Designing a minibinder for a bacterial cyclophilin TM1367-like domain-containing protein

The starting design is a 67-residue minibinder that lays two helices across the target, a bacterial cyclophilin TM1367-like domain-containing protein.

Target sequence: MPTEIVVIVGEMRLAGFLGDSPTAKALAAALPITGKAQLWGEEIYFPVPQVVADLDDTAAVTVNVGDLGYWPSGRAFCIFFGLTPGSVPGEIRPASAVNLVGRLDGDPCCLKLVPAGATVRVERR

Starting design: NEFDRVLEMYKELKALRAKRKEEYKKKIREEKDPEKKEKLKKEMEETIEAFNNRLEFLEEIMEELLQ

A model of the two together, with the target as the first chain:
Amino acid sequence: MPTEIVVIVGEMRLAGFLGDSPTAKALAAALPITGKAQLWGEEIYFPVPQVVADLDDTAAVTVNVGDLGYWPSGRAFCIFFGLTPGSVPGEIRPASAVNLVGRLDGDPCCLKLVPAGATVRVERR
Amino acid sequence: NEFDRVLEMYKELKALRAKRKEEYKKKIREEKDPEKKEKLKKEMEETIEAFNNRLEFLEEIMEELLQ
């Protein structure tokens, strides 16, 4: 059963969900989570050190705009909203494989305005 | 073993940073329009900074794993 969430950055509120994978469930159990935005091109990530997970069956090396990920090497929650420095034509690539843990409901293009260091919060809704 | 996984990722990102830097240098050399050339230089700087920040993030994690 998916967990409905909201991603909050300043005045921005983006609805989404976490899926049912082991990593997604671990993240849902840890909500609310918060951190300072780190930027990797058009990806926001921040550490969630209380959630430790290895790659699971959702692991992916390419992602789509609106995907939510968990990056095991960084113990980080990831929000994908466009091209990353690792991307190639036609494919958005994270720095390394991530677990796909959910999606944002709508168009996340407003996240392009988020500066590094902004507080990001993810809550159940 | 977690330290080894993070270290391997760190090395791979350093290699990718070098590759992207060279790709930008080639695009910049081949671009004839001064305005587009300057835009490419700015993009390269932003890309390299993004790699540097991610590598520093991994350095912090490796430091914590050694404690």

The binder's Leu13, Phe51, Arg54, Phe57 and Leu58 cover an aromatic patch formed by target Trp40, Tyr45 and Trp71. Along the first helix, Glu2 and Arg5 form salt bridges, while Arg20 hydrogen-bonds to a target loop. All structures and binding outcomes here are computed predictions, with none measured experimentally. Each candidate is made from, and compared with, the best design so far, called the working design.

1. Problem: Binder Glu12, in the first helix, has no lasting target contact. What follows from changing glutamate 12 to glutamine? Solution: The candidate is superior by the score and becomes the working design. Gln12 has no lasting contact either, so the contacts do not explain the gain.

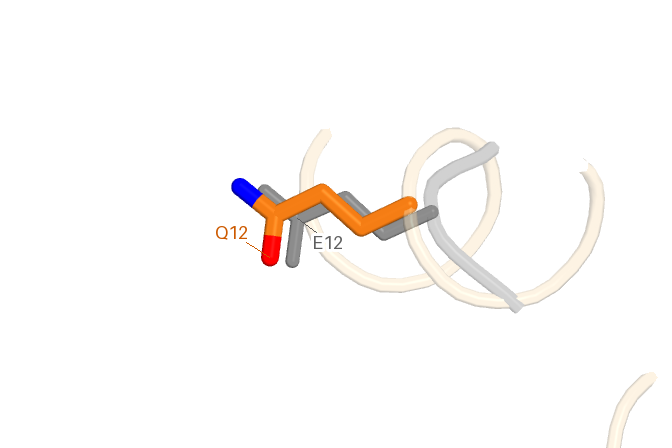
Glutamate 12 to glutamine, with the old side chain gray and the new one orange; target residues, blue in other close-ups, are too distant to appear. Dashes in these pictures mark polar contacts in a single prediction; some don't hold up in repeat predictions, and the text doesn't count them.

2. Problem: Binder Met9 now rests against target Ser96. How does methionine 9 to alanine fare? Solution: The calculation favors it, and it is kept. Ala9 only grazes target Ser73 and Ser96, while binder Val6 regains a contact with Ser73 present at the start. A smaller side chain may let the helix settle more comfortably.

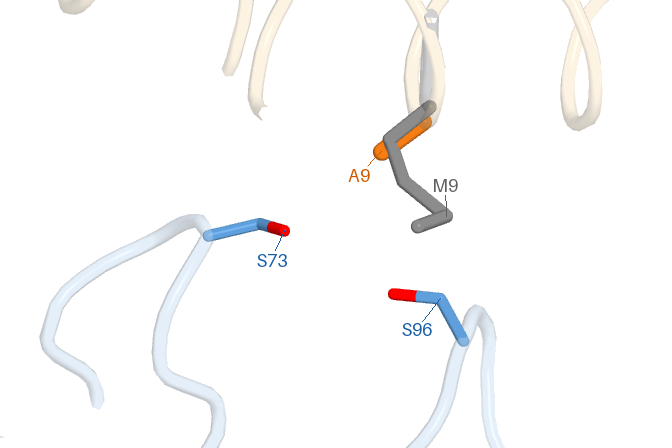
Methionine 9 to alanine, beside target Ser73 and Ser96.

3. Problem: Binder Glu2 forms a salt bridge with target Arg75. What does glutamate 2 to glutamine do? Solution: The score is about level, and Glu2 stays. Neutral Gln2 just brushes target Pro72 and Arg75, suggesting that the charge pair contributes little.

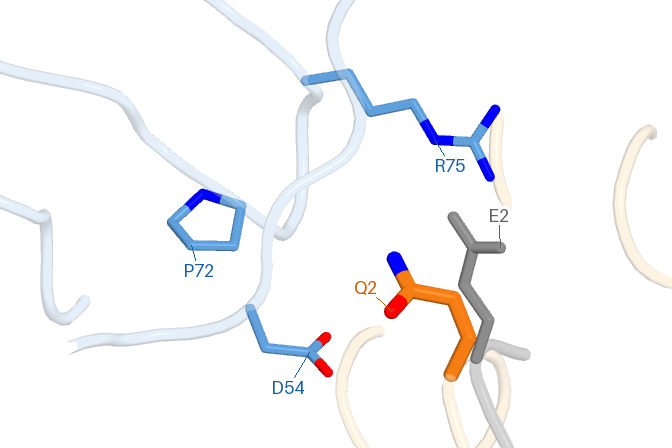
Glutamate 2 to glutamine, with target Asp54, Pro72 and Arg75.

4. Problem: Binder Phe57, in the second helix, lies against target Gln38, Tyr45, Pro47, Trp71 and Gly74. What comes of phenylalanine 57 to tyrosine? Solution: This candidate is expected to be a stronger binder and is carried forward. Tyr57 keeps those contacts and adds a hydrogen bond to the Gly74 backbone. The new hydroxyl probably helps anchor a ring that already fits.

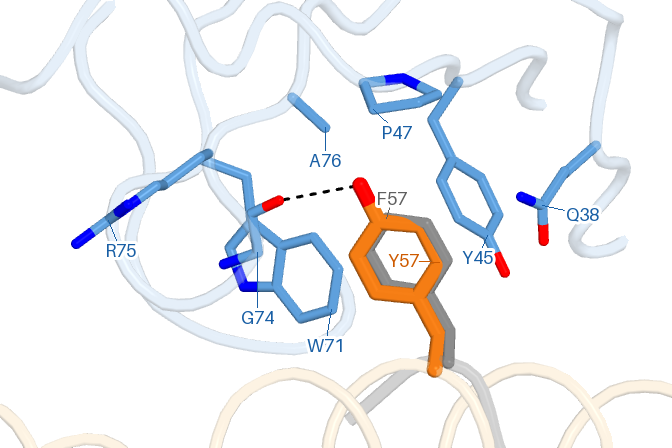
Phenylalanine 57 to tyrosine, among target residues including Gln38, Tyr45, Pro47, Trp71 and Gly74.

5. Problem: Binder Arg54 contacts target Trp40, Tyr45, Trp71 and Ala95 and forms a salt bridge with Glu43. What is the effect of arginine 54 to valine? Solution: The calculation has no clear preference, so Arg54 remains. Val54 touches only the tryptophans, which suggests that compact nonpolar packing can make up for the lost reach and charge.

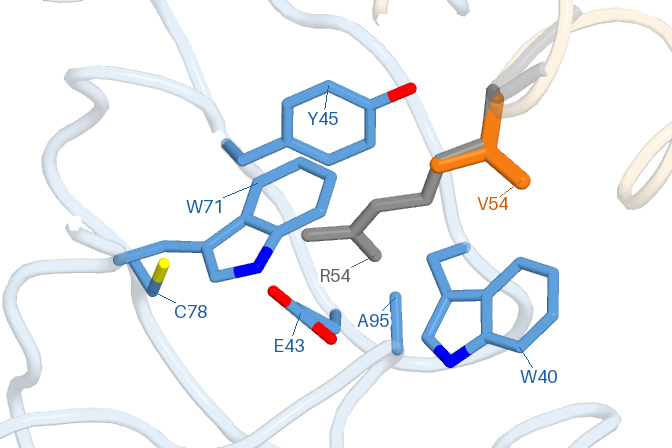
Arginine 54 to valine, with target Trp40, Glu43, Tyr45 and Trp71.

6. Problem: Binder Met44 makes no persistent contact with the target. Does methionine 44 to alanine matter? Solution: Predicted binding hardly changes, and the working design stands. Ala44 likewise makes none, consistent with a position outside the interface.

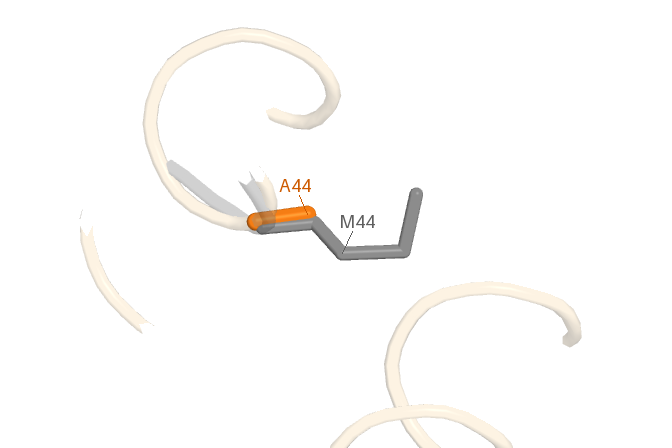
Methionine 44 to alanine, with no target residue near enough to show.

7. Problem: Binder Arg5 pairs its charge with target Asp54. How does arginine 5 to asparagine compare? Solution: The two are about equal by the score, and Arg5 is retained. Asn5 loses the salt bridge and only skims target Ser73, so this pair also seems dispensable.

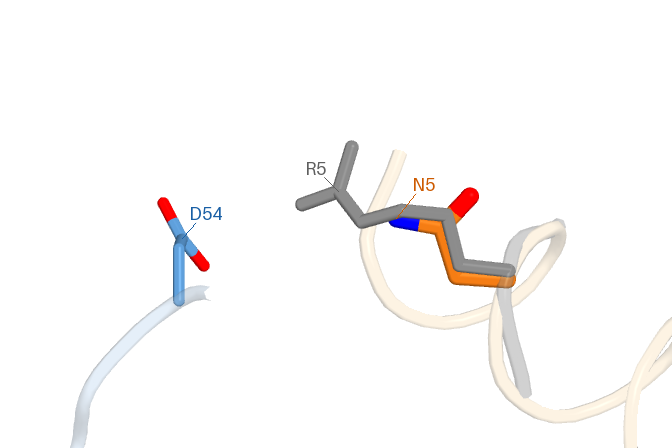
Arginine 5 to asparagine, near target Asp54.

8. Problem: Binder Thr47 lightly touches target Pro85. What happens on changing threonine 47 to serine? Solution: The result is essentially a tie, leaving Thr47 in place. Ser47 makes the same glancing contact, so the threonine methyl group appears to add little.

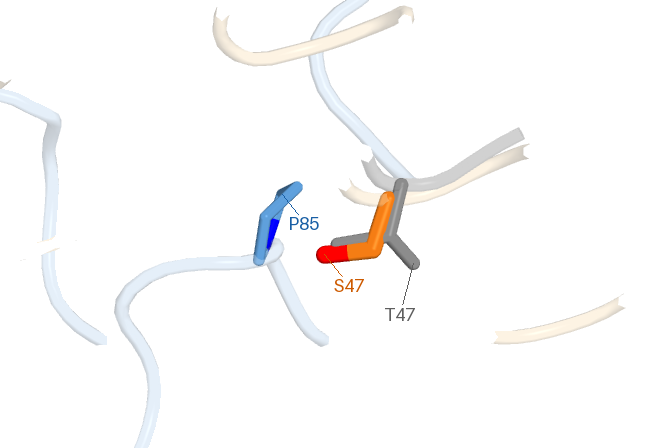
Threonine 47 to serine, beside target Pro85.

9. Problem: Binder Ala50 sits just within reach of target Trp40 and Pro85. What does alanine 50 to glutamine bring? Solution: Expected binding is similar, and Ala50 stays. Gln50 meets target Leu39 and Trp40 and hydrogen-bonds to the Gly41 backbone, while binder Leu16 and Thr47 settle against Trp40 and Pro85, respectively. However, binder Arg20 loses its bond to target Gly86, and binder Tyr57 its contact with target Tyr45. The gains and losses may cancel.

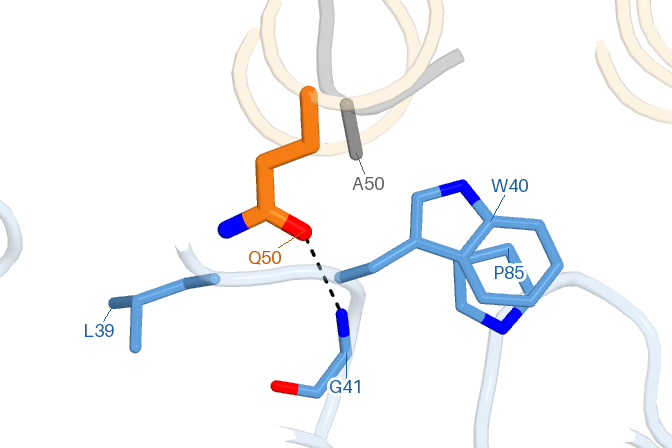
Alanine 50 to glutamine, with target Leu39, Trp40, Gly41 and Pro85.

10. Problem: Binder Arg54 stretches across the target's aromatic patch to Glu43. How does arginine 54 to tyrosine fare? Solution: It is strongly disfavored by the calculation and is dropped. Tyr54 keeps the same packing partners and trades the salt bridge for a hydrogen bond to Glu43. Lost charge alone is an unlikely cause, since valine is tolerated. The broad, rigid ring may fit poorly, though the contacts do not show this.

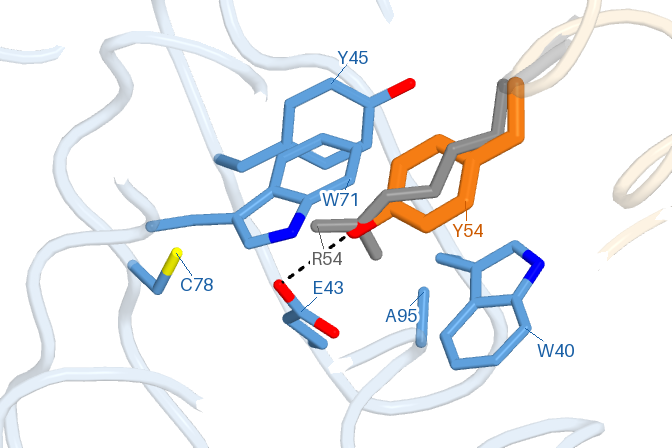
Arginine 54 to tyrosine, with target Trp40, Glu43, Tyr45 and Trp71.

11. Problem: Binder Phe51 presses against target Trp40 and Pro85. What follows from phenylalanine 51 to methionine? Solution: The candidate is expected to be a much weaker binder, so Phe51 remains. Met51 reaches both partners and binder Thr47 closes on Pro85, but binder Leu13 loses target Ala95. A flexible chain probably cannot replace a flat aromatic face against tryptophan and proline rings.

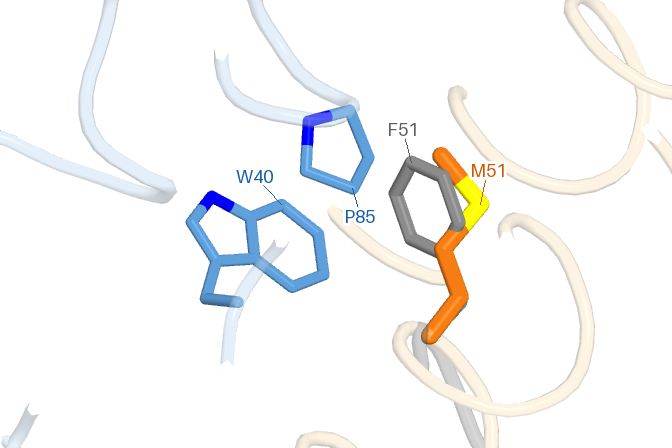
Phenylalanine 51 to methionine, beside target Trp40 and Pro85.

12. Problem: Binder Arg54 offers both packing for the target's aromatic patch and a charge for its Glu43. What does arginine 54 to lysine do? Solution: The score scarcely moves, and Arg54 is kept. Lys54 reproduces the packing and the salt bridge, as seems reasonable for another long, flexible, positive side chain.

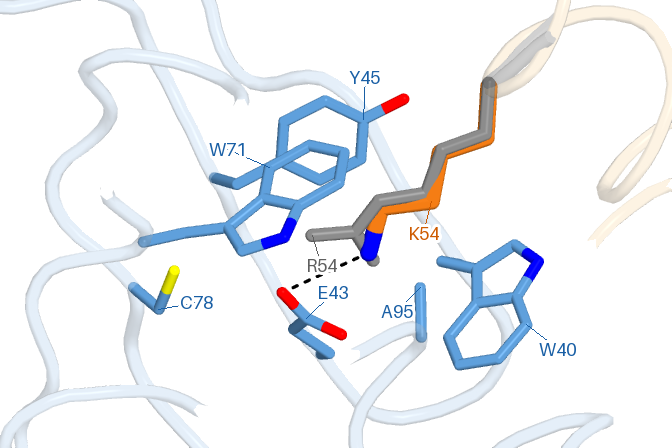
Arginine 54 to lysine, with target Trp40, Glu43, Tyr45 and Trp71.

13. Problem: Besides the aromatic patch, binder Arg54 reaches target Glu43 and Ala95. How does arginine 54 to isoleucine compare? Solution: The calculation rates them about alike, and the working design is unchanged. Ile54 gives up Glu43 and Ala95 but covers target Trp40, Tyr45 and Trp71. As with valine, aliphatic packing appears sufficient.

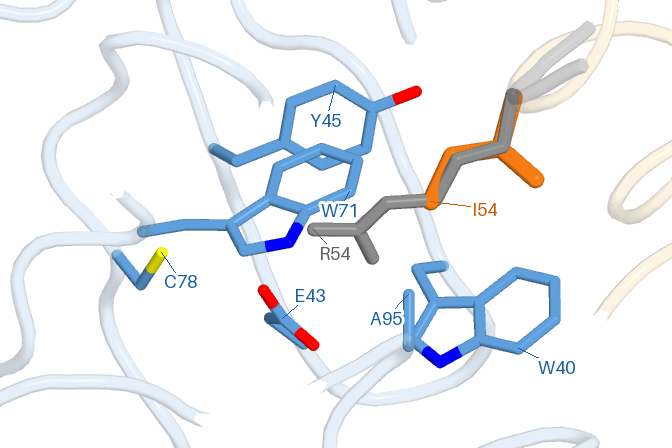
Arginine 54 to isoleucine, with target Trp40, Glu43, Tyr45 and Trp71.

14. Problem: Binder Ala50 has only marginal contact with target Trp40 and Pro85. What comes of alanine 50 to tryptophan? Solution: Far inferior by the score, this candidate is set aside. The prediction cannot place it reliably on the target, so its contacts are unknown. The site accepts glutamine but may lack room for a rigid double ring.

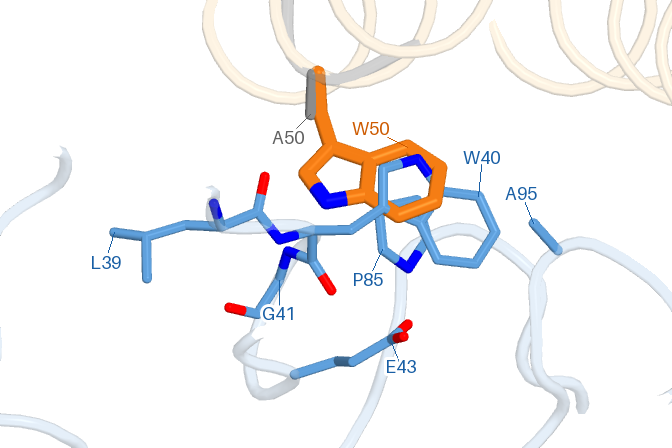
Alanine 50 to tryptophan, overlaid on the working design's pose near target Leu39, Trp40, Gly41 and Pro85.

15. Problem: Binder Leu13 nestles against target Trp40 and Ala95. What is the effect of leucine 13 to lysine? Solution: Much weaker binding is expected, and Leu13 stays. Lys13 still touches Ala95 and hydrogen-bonds to its backbone and to target Ser96, but leaves Trp40. The new bonds probably fail to repay the lost nonpolar contact and the cost of partly burying a charge.

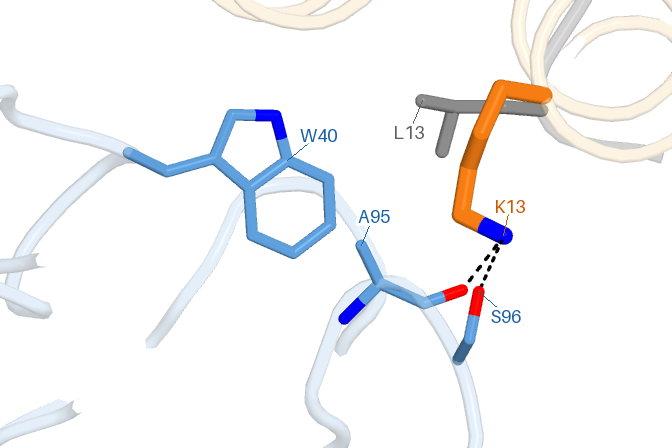
Leucine 13 to lysine, with target Trp40, Ala95 and Ser96.

16. Problem: The ring of binder Phe51 meets both target Trp40 and Pro85. How does phenylalanine 51 to isoleucine fare? Solution: The calculation heavily disfavors the substitution, and it is discarded. Ile51 keeps Trp40 but loses Pro85, while binder Leu16 gains contact with Trp40. Together with methionine, this suggests that the position needs the ring's shape as well as its hydrophobicity.

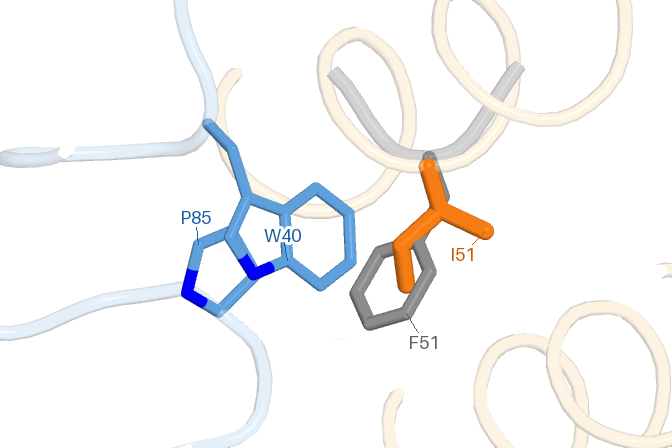
Phenylalanine 51 to isoleucine, beside target Trp40 and Pro85.

17. Problem: Binder Arg20 hydrogen-bonds to the backbone of target Pro85, Gly86 and Ser87. What follows from arginine 20 to valine? Solution: The candidate is inferior by the score, so Arg20 is retained. Val20 merely grazes Pro85. Binder Leu16 picks up target Trp40 and Gly86, and binder Thr47 picks up Pro85, while binder Tyr57 loses target Tyr45. The added packing apparently cannot replace arginine's hold on the loop.

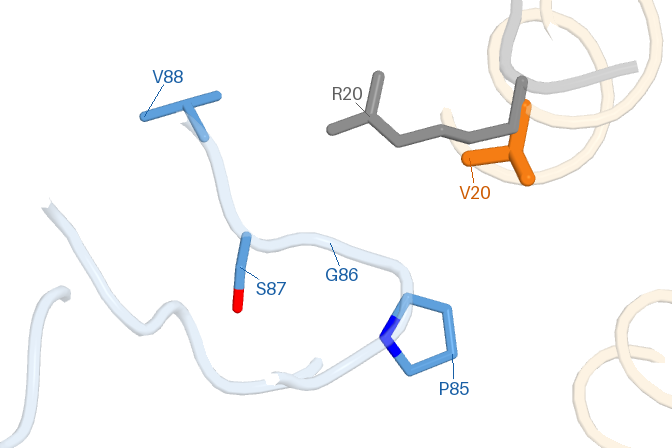
Arginine 20 to valine, with target Pro85, Gly86, Ser87 and Val88.

The best design overall carries glutamate 12 to glutamine, methionine 9 to alanine and phenylalanine 57 to tyrosine. It is far superior to the start by the score, and its interface is predicted with confidence.

Final design: NEFDRVLEAYKQLKALRAKRKEEYKKKIREEKDPEKKEKLKKEMEETIEAFNNRLEYLEEIMEELLQ

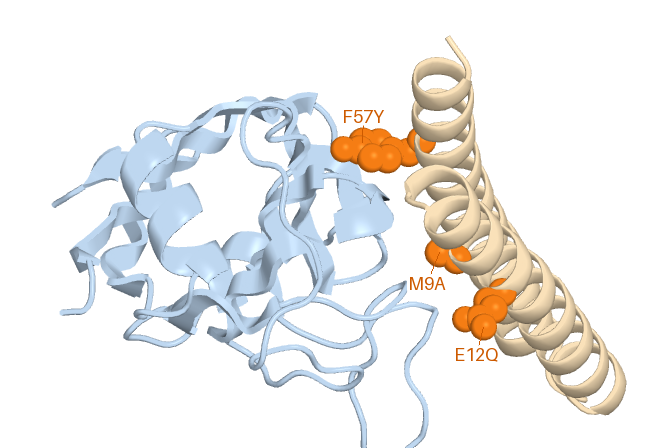
The final complex, with the target pale blue, the binder pale orange and the side chains that differ from the start as orange spheres.

The predictions favor a binder that covers the target's Trp40, Tyr45 and Trp71 with well-fitted side chains and hydrogen-bonds to nearby backbone. On the binder, this means nonpolar leucine at 13, aromatic phenylalanine at 51, tyrosine at 57 to reach target Gly74, and arginine at 20 to hold the target loop from Pro85 to Ser87. Small alanine is preferred to methionine at 9, and glutamine to glutamate at 12, the latter for no evident reason.

Binder position 54 accepts either a flexible positive side chain or a branched aliphatic one, and the salt bridges from 2, 5 and 54 each appear dispensable when removed singly. The predictions argue against tyrosine at 54, tryptophan at 50, lysine at 13, valine at 20 and loss of the ring at 51, even where such a change brings new contacts.